User: The target is 30S ribosomal protein S9 from the Parcubacteria group.

Target sequence: MPEQKQTYVTAVGRRKTASARVKLTPAKENSVTVNGQSAREYFKTSERESITGDAFKAGEWKNNYEVQARVKGGGVAAQAVAVRHAISRAITQMEEGSRPALKAAGFLKRDPRAVERKKPGLRKARKSPQWSKR

Starting minibinder: PSIAELAAALDIIEDLWSEAVKRGDAEAFVEAMRQRDTPAYRQAMREDIEFYKGVVKNSKVEYTREYNREGIRLMEELLAQ

The predicted pose of the binder on its target:
Amino acid sequence: MPEQKQTYVTAVGRRKTASARVKLTPAKENSVTVNGQSAREYFKTSERESITGDAFKAGEWKNNYEVQARVKGGGVAAQAVAVRHAISRAITQMEEGSRPALKAAGFLKRDPRAVERKKPGLRKARKSPQWSKR
Amino acid sequence: PSIAELAAALDIIEDLWSEAVKRGDAEAFVEAMRQRDTPAYRQAMREDIEFYKGVVKNSKVEYTREYNREGIRLMEELLAQ
Repeated sequence: MPEQKQTYVTAVGRRKTASARVKLTPAKENSVTVNGQSAREYFKTSERESITGDAFKAGEWKNNYEVQARVKGGGVAAQAVAVRHAISRAITQMEEGSRPALKAAGFLKRDPRAVERKKPGLRKARKSPQWSKR
Repeated sequence: PSIAELAAALDIIEDLWSEAVKRGDAEAFVEAMRQRDTPAYRQAMREDIEFYKGVVKNSKVEYTREYNREGIRLMEELLAQ
């Protein structure tokens, strides 16, 4: 066993039926592995891969992190978003003051069908077309 | 074992191992897994071993490599029984 207590944090992220469990460990460089593979190998496209790195770009963090994600359920696109959600939640545990930036980026939003009570949404009976121009 | 049984076993093993790492108590993990000597858990351990070998191969963090090597070793020993 390692000589220290836990030096990583864990978090769960969700998107539709997809879920992701991540472990964040401080490291010299940011990296993301998914189900034992690099994020590029697992997700195949650079678009999905880049989603997994979005939280690292949302602010100026004190540390870089090695991320190990284990995903299940849903499709691969949903899984990439679930990973971003999980990484964002884990960063709020590791980086003091990180929450406003991650929230502003929209990376802390949860899939309301999973666990969390859906907050009341804005109700629109119809679209308002009024876009004021000068 | 069914896909659902295997998925449930993988989740439970992950929780047990994470707790053991946090506490520095590998014996708690081993004992908990001995109480779960079923085909589903044995298959889950085989899959976890391969998953964590991939983590060890790809990780640049010694702490990550250390605890995953220990987990692999313990699960291989449990499967040998």

Every structure and binding outcome here comes from computation, not experiment.

The first mutant is Lys22→Glu, in the binder's helix 1, where the lysine only grazes the target's Lys5. What happens?

Model: Predicted binding is weaker, so the starting sequence remains the working design. The mutant cannot be placed reliably on the target, and so slight an original contact does not explain why.

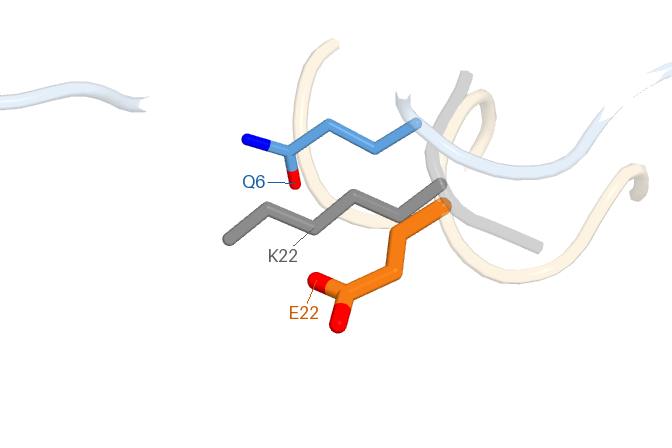
Lys22→Glu overlaid on the earlier pose near target Gln6, with the old side chain gray, the new one orange and target residues blue. Dashes in these pictures mark polar contacts in a single prediction; the text counts only contacts that most of the models share.

User: What about Phe51→Tyr in helix 3? The phenylalanine rests against the target's Asn35 and Arg70.

Model: That gives a predicted gain, and Tyr51 joins the working design. The ring keeps both partners and adds target Gly36, although binder Lys60 loses a backbone hydrogen bond to target Glu66. A hydroxyl probably suits these polar surroundings.

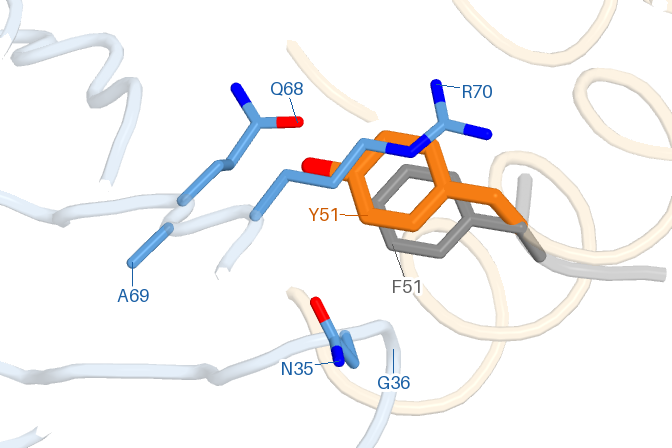
Phe51→Tyr with target Asn35, Gly36 and Arg70.

User: Ser18 in helix 1 touches and hydrogen-bonds to the target's Tyr8. How does Ser18→Gln fare?

Model: Computed binding goes down sharply, and serine stays. No dependable binding arrangement emerges. A longer, neutral side chain may fit poorly where serine sits close to Tyr8.

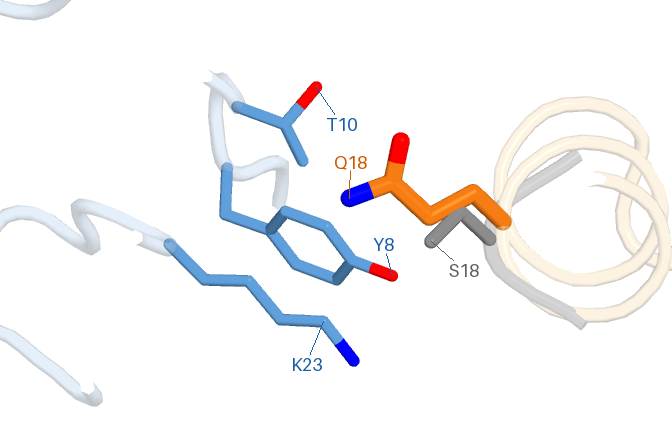
Ser18→Gln overlaid on the earlier pose, with target Tyr8, Thr10 and Lys23.

User: And Gly54→Tyr, where helix 3 just brushes the target's Gly36?

Model: The predicted loss is large, so glycine is retained. The mutant's placement is uncertain, but the helix plausibly passes too near this target loop to accommodate a ring.

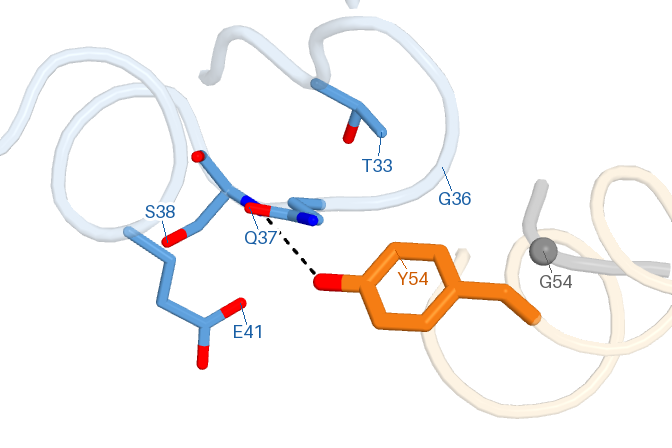
Gly54→Tyr with target Thr33, Gly36, Gln37 and Ser38.

User: Its neighbor Val55 leans on the target's Gln68. What does Val55→Thr do?

Model: The modelled interaction gets stronger, and Thr55 is carried forward. It still touches Gln68, with no new hydrogen bond evident. Threonine has roughly valine's shape, and its greater polarity may better suit the glutamine's amide.

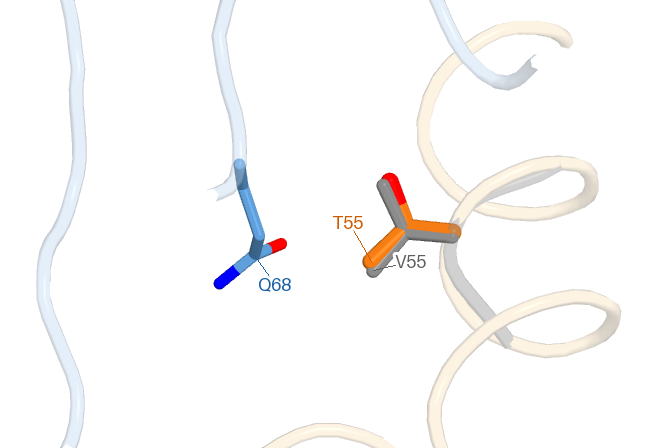
Val55→Thr beside target Gln68, with the old binder overlaid on the new pose.

User: Suppose we try Ser18→Asp, again replacing the serine that hydrogen-bonds to target Tyr8.

Model: Predicted binding is much stronger, and Asp18 enters the working design. Aspartate preserves the contact and hydrogen bond with Tyr8 while adding salt bridges to target Arg21 and Lys23. Elsewhere, binder Tyr51 loses touch with Gly36. The likely advantage is a negative charge on a side chain short enough to fit between the tyrosine and the basic residues.

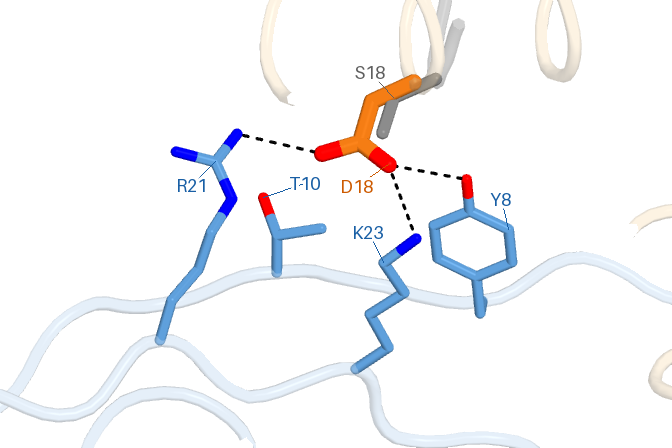
Ser18→Asp with target Tyr8, Thr10, Arg21 and Lys23.

User: What if that aspartate, engaged with target Tyr8, Arg21 and Lys23, is changed by Asp18→Tyr?

Model: This is predicted to be severely damaging, so Asp18 stays. The model finds no convincing way to seat the mutant. Tyrosine removes the charge and adds bulk, and either could contribute.

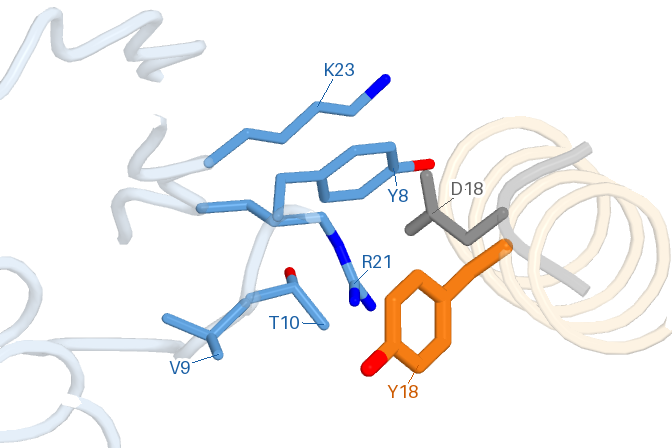
Asp18→Tyr with target Tyr8, Thr10, Arg21 and Lys23.

User: Ala7 in helix 1 only skims the target's Lys72. How about Ala7→Asp?

Model: Computed binding is essentially unchanged, and alanine remains. The aspartate touches Lys72 without forming a salt bridge. Binder Glu47 gains one with target Arg70, while binder Glu66 leaves target Pro2. Simply placing an acid near a lysine seems insufficient.

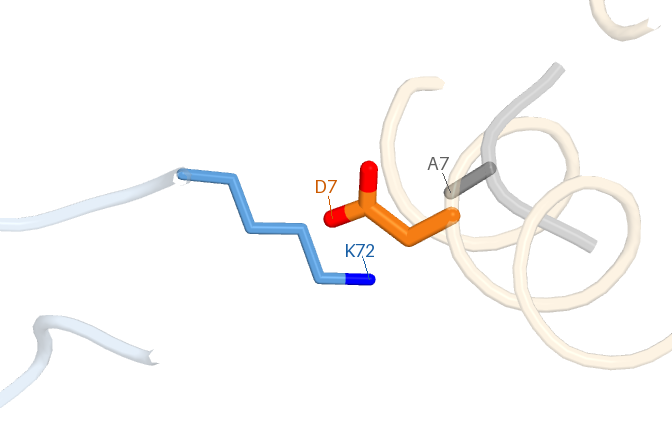
Ala7→Asp beside target Lys72.

User: Leu6, in the same helix, has no lasting contact with the target. What comes of Leu6→Val?

Model: It is predicted to be tolerated, with no benefit, so the working design keeps leucine. Valine also stays clear of the target, which probably explains the indifference, although binder Glu70 picks up a contact with target Met1.

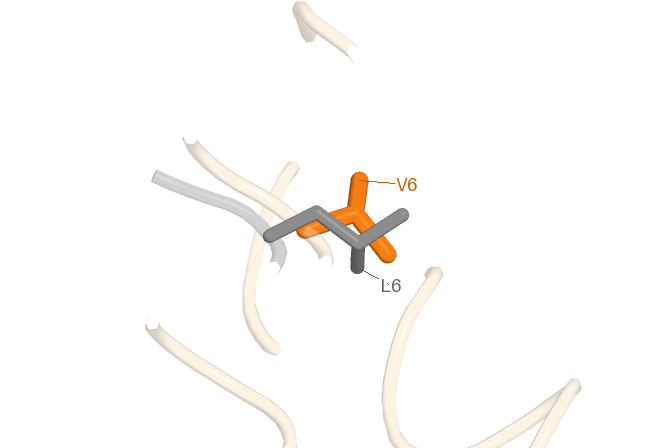
Leu6→Val, with no target residue near enough to show.

User: And Leu10→Ile? The leucine makes only glancing contact with target Arg70.

Model: Predicted binding stays about level, and Leu10 is kept. Isoleucine is just as peripheral. Binder Glu14 gains a salt bridge to Arg70 and binder Lys60 regains its backbone bond to target Glu66, but binder Tyr67 and Asn68 lose hydrogen bonds to target Gln68. These shifts may offset each other.

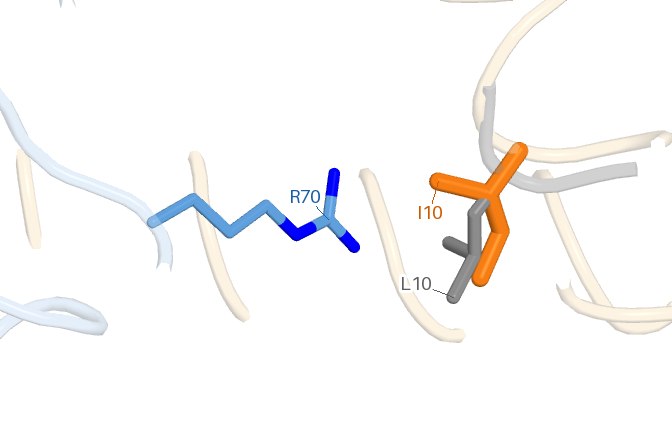
Leu10→Ile near target Arg70.

User: Binder Glu14 lies against the target's Arg21 and forms a salt bridge with Lys23. What does Glu14→Asp give?

Model: A predicted loss, which leaves glutamate in place. Aspartate still touches Arg21, but the bridge to Lys23 is gone. The charge is the same, so the shorter reach is the likely cause.

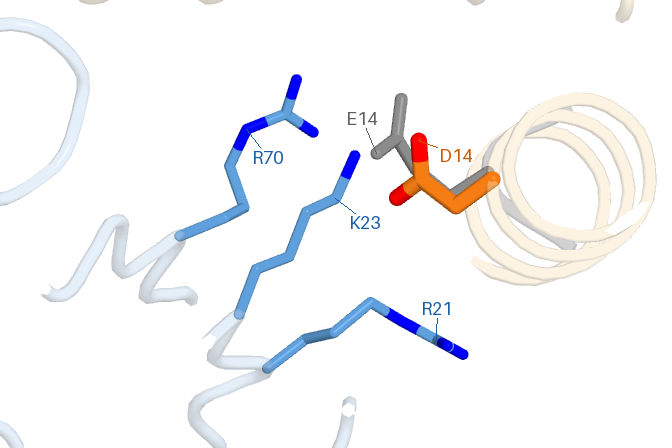
Glu14→Asp with target Arg21, Lys23 and Arg70.

User: How about the opposite substitution, Asp18→Glu, at the residue linking target Tyr8, Arg21 and Lys23?

Model: The modelled interaction gets weaker, and Asp18 stands. Glutamate keeps the Arg21 bridge but loses Lys23, and its hydrogen bond moves from Tyr8 to target Thr10. Binder Glu14 also loses Lys23 and binder Val21 leaves Tyr8, despite new contacts elsewhere along helix 1. The extra length seems to carry the charge past its best position.

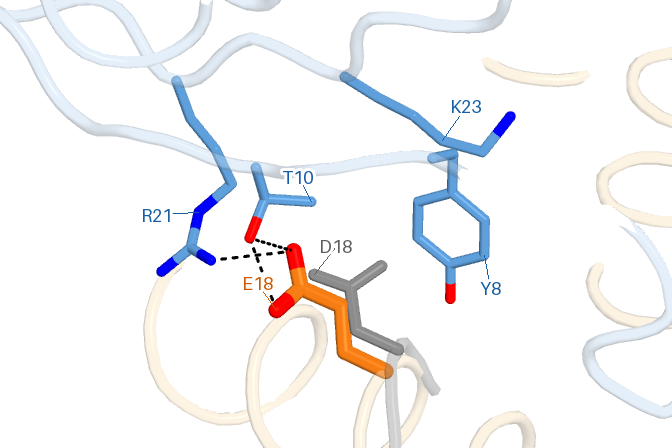
Asp18→Glu with target Tyr8, Thr10, Arg21 and Lys23.

User: Tyr63 in helix 4 contacts target Pro2, Gln6 and Thr7, and hydrogen-bonds to the Gln6 backbone. What happens with Tyr63→Phe?

Model: There is no appreciable predicted gain or loss, so tyrosine stays. The ring keeps Pro2 and Gln6, trades Thr7 for Tyr8 and loses the hydrogen bond, suggesting the hydroxyl is dispensable. Binder Asp18 also loses its salt bridges, while binder Tyr51 replaces Tyr67 in hydrogen-bonding to target Gln68. Individual contacts are evidently an imperfect guide to the outcome.

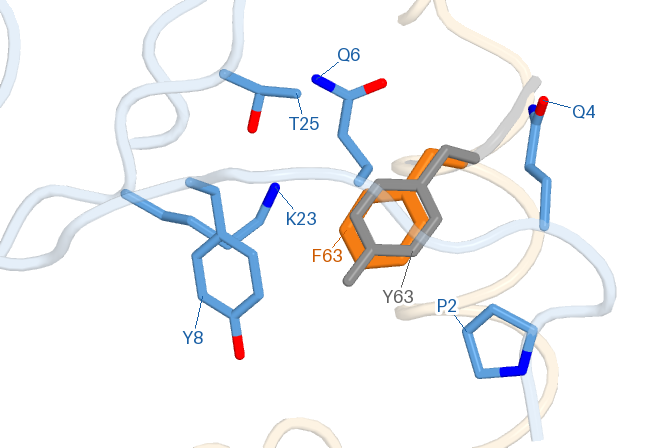
Tyr63→Phe with target Pro2, Gln6 and Tyr8, the old binder overlaid on the new pose.

User: Binder Tyr51 now sits against target Asn35, Ala69 and Arg70. What about Tyr51→Asp?

Model: Computed binding goes down steeply, and Tyr51 is retained. Aspartate forms a salt bridge with Arg70 and a hydrogen bond to the Gly36 backbone, but it loses Ala69, the binder shifts, and its Asn58 leaves target Thr33. The new polar bonds apparently cannot replace the ring's broad surface.

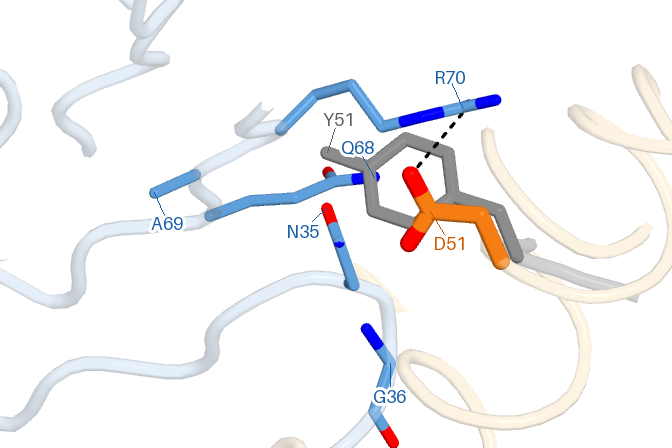
Tyr51→Asp with target Asn35, Gly36, Ala69 and Arg70.

User: And Tyr51→Phe, restoring the original ring at that same patch?

Model: Predicted binding is weaker, so the working design keeps tyrosine. Phenylalanine touches the same Asn35, Ala69 and Arg70, so the contacts do not explain the difference. The result does agree with the earlier comparison in favoring the hydroxyl.

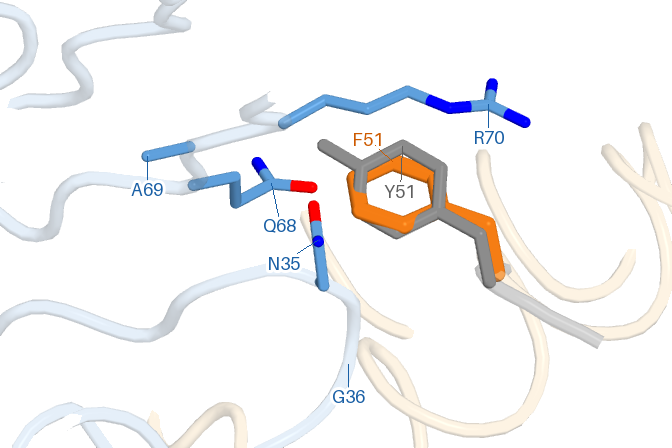
Tyr51→Phe with target Asn35, Ala69 and Arg70.

User: Ser59, in the loop after helix 3, hydrogen-bonds to the target's Glu66. How does Ser59→Asn do?

Model: It brings a large predicted loss, and serine remains. The mutant has no well-defined position on the target. Asparagine can donate hydrogen bonds too, so its greater size or different geometry may be the obstacle.

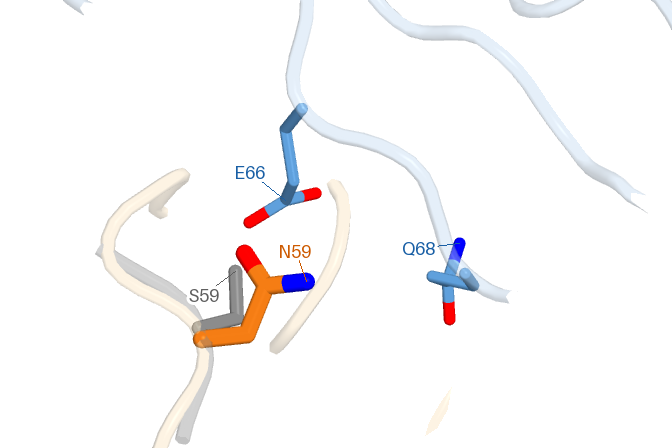
Ser59→Asn overlaid on the earlier pose, with target Glu66 and Gln68.

User: Tyr67 in helix 4 touches target Tyr8 and hydrogen-bonds to Gln68. What follows from Tyr67→Met?

Model: The modelled interaction is about as strong as before, and the substitution is not adopted. Methionine makes no persistent target contact, while binder Asn58 loses Thr33 and Tyr63 loses Pro2. Tyr67 may contribute less than its contacts suggest.

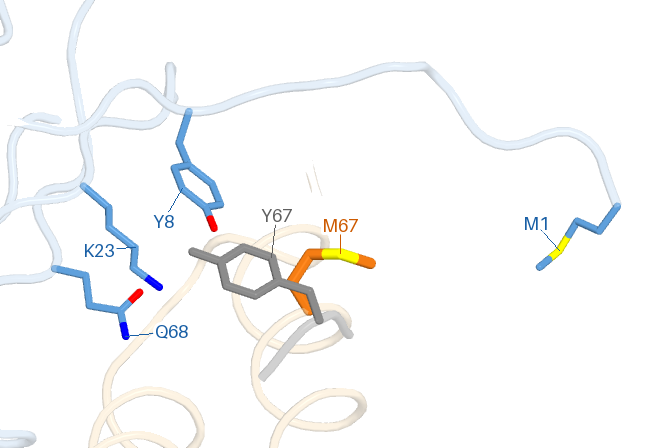
Tyr67→Met with target Met1, Tyr8, Lys23 and Gln68.

User: What about Asn58→Thr in helix 3? The asparagine meets target Thr33 and hydrogen-bonds to the Gly36 backbone.

Model: That is predicted to be damaging, so Asn58 stays. Threonine only brushes those residues and loses the hydrogen bond, although binder Glu14 gains a salt bridge to target Arg70. The shorter, branched side chain probably cannot reach the backbone as the amide does.

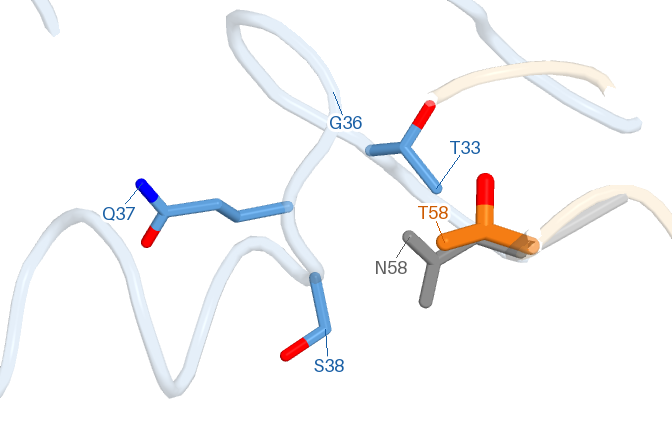
Asn58→Thr with target Thr33, Gly36, Gln37 and Ser38.

User: Which design comes out best overall?

Model: The one combining Ser18→Asp, Phe51→Tyr and Val55→Thr. Its predicted binding is much stronger than the starting design's, and its interface is modelled with confidence.

Final sequence: PSIAELAAALDIIEDLWDEAVKRGDAEAFVEAMRQRDTPAYRQAMREDIEYYKGTVKNSKVEYTREYNREGIRLMEELLAQ

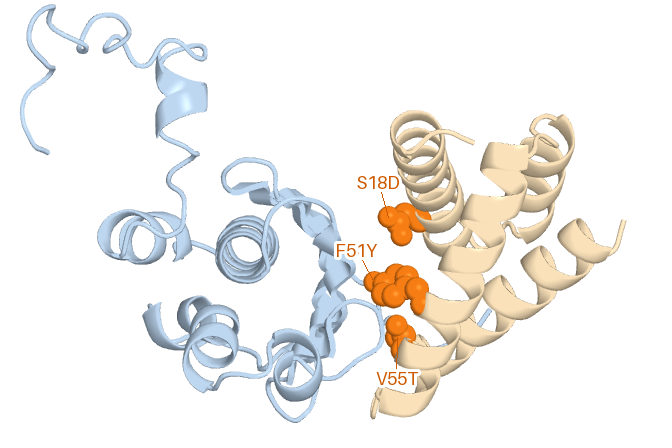
The final complex, with the target pale blue, the binder pale orange and the changed side chains as orange spheres.

User: So what does this target want from a binder?

Model: The predictions favor acids of the right length along helix 1, facing the target's basic strand residues. Position 18 does best with a short aspartate by target Tyr8, Arg21 and Lys23, while position 14 prefers the longer glutamate to reach Lys23. Binder Asp11, Asp15 and Asp48 also form salt bridges, to Lys72, Arg21 and Arg70 respectively, though their importance is untested.

On helix 3 and the following loop, the predictions favor tyrosine at 51 against target Asn35, Ala69 and Arg70, threonine at 55 beside Gln68, asparagine at 58 for the Gly36 backbone, and serine at 59 for Glu66. Helix 4 covers the target's N-terminal stretch and appears more forgiving at 63 and 67, as does helix 1 at 6, 7 and 10.

The changes to avoid, by these predictions, are longer side chains at 18, a bulky ring at 54, asparagine at 59, glutamate at 22, shorter side chains at 14 or 58, and giving up the ring at 51, even for a salt bridge.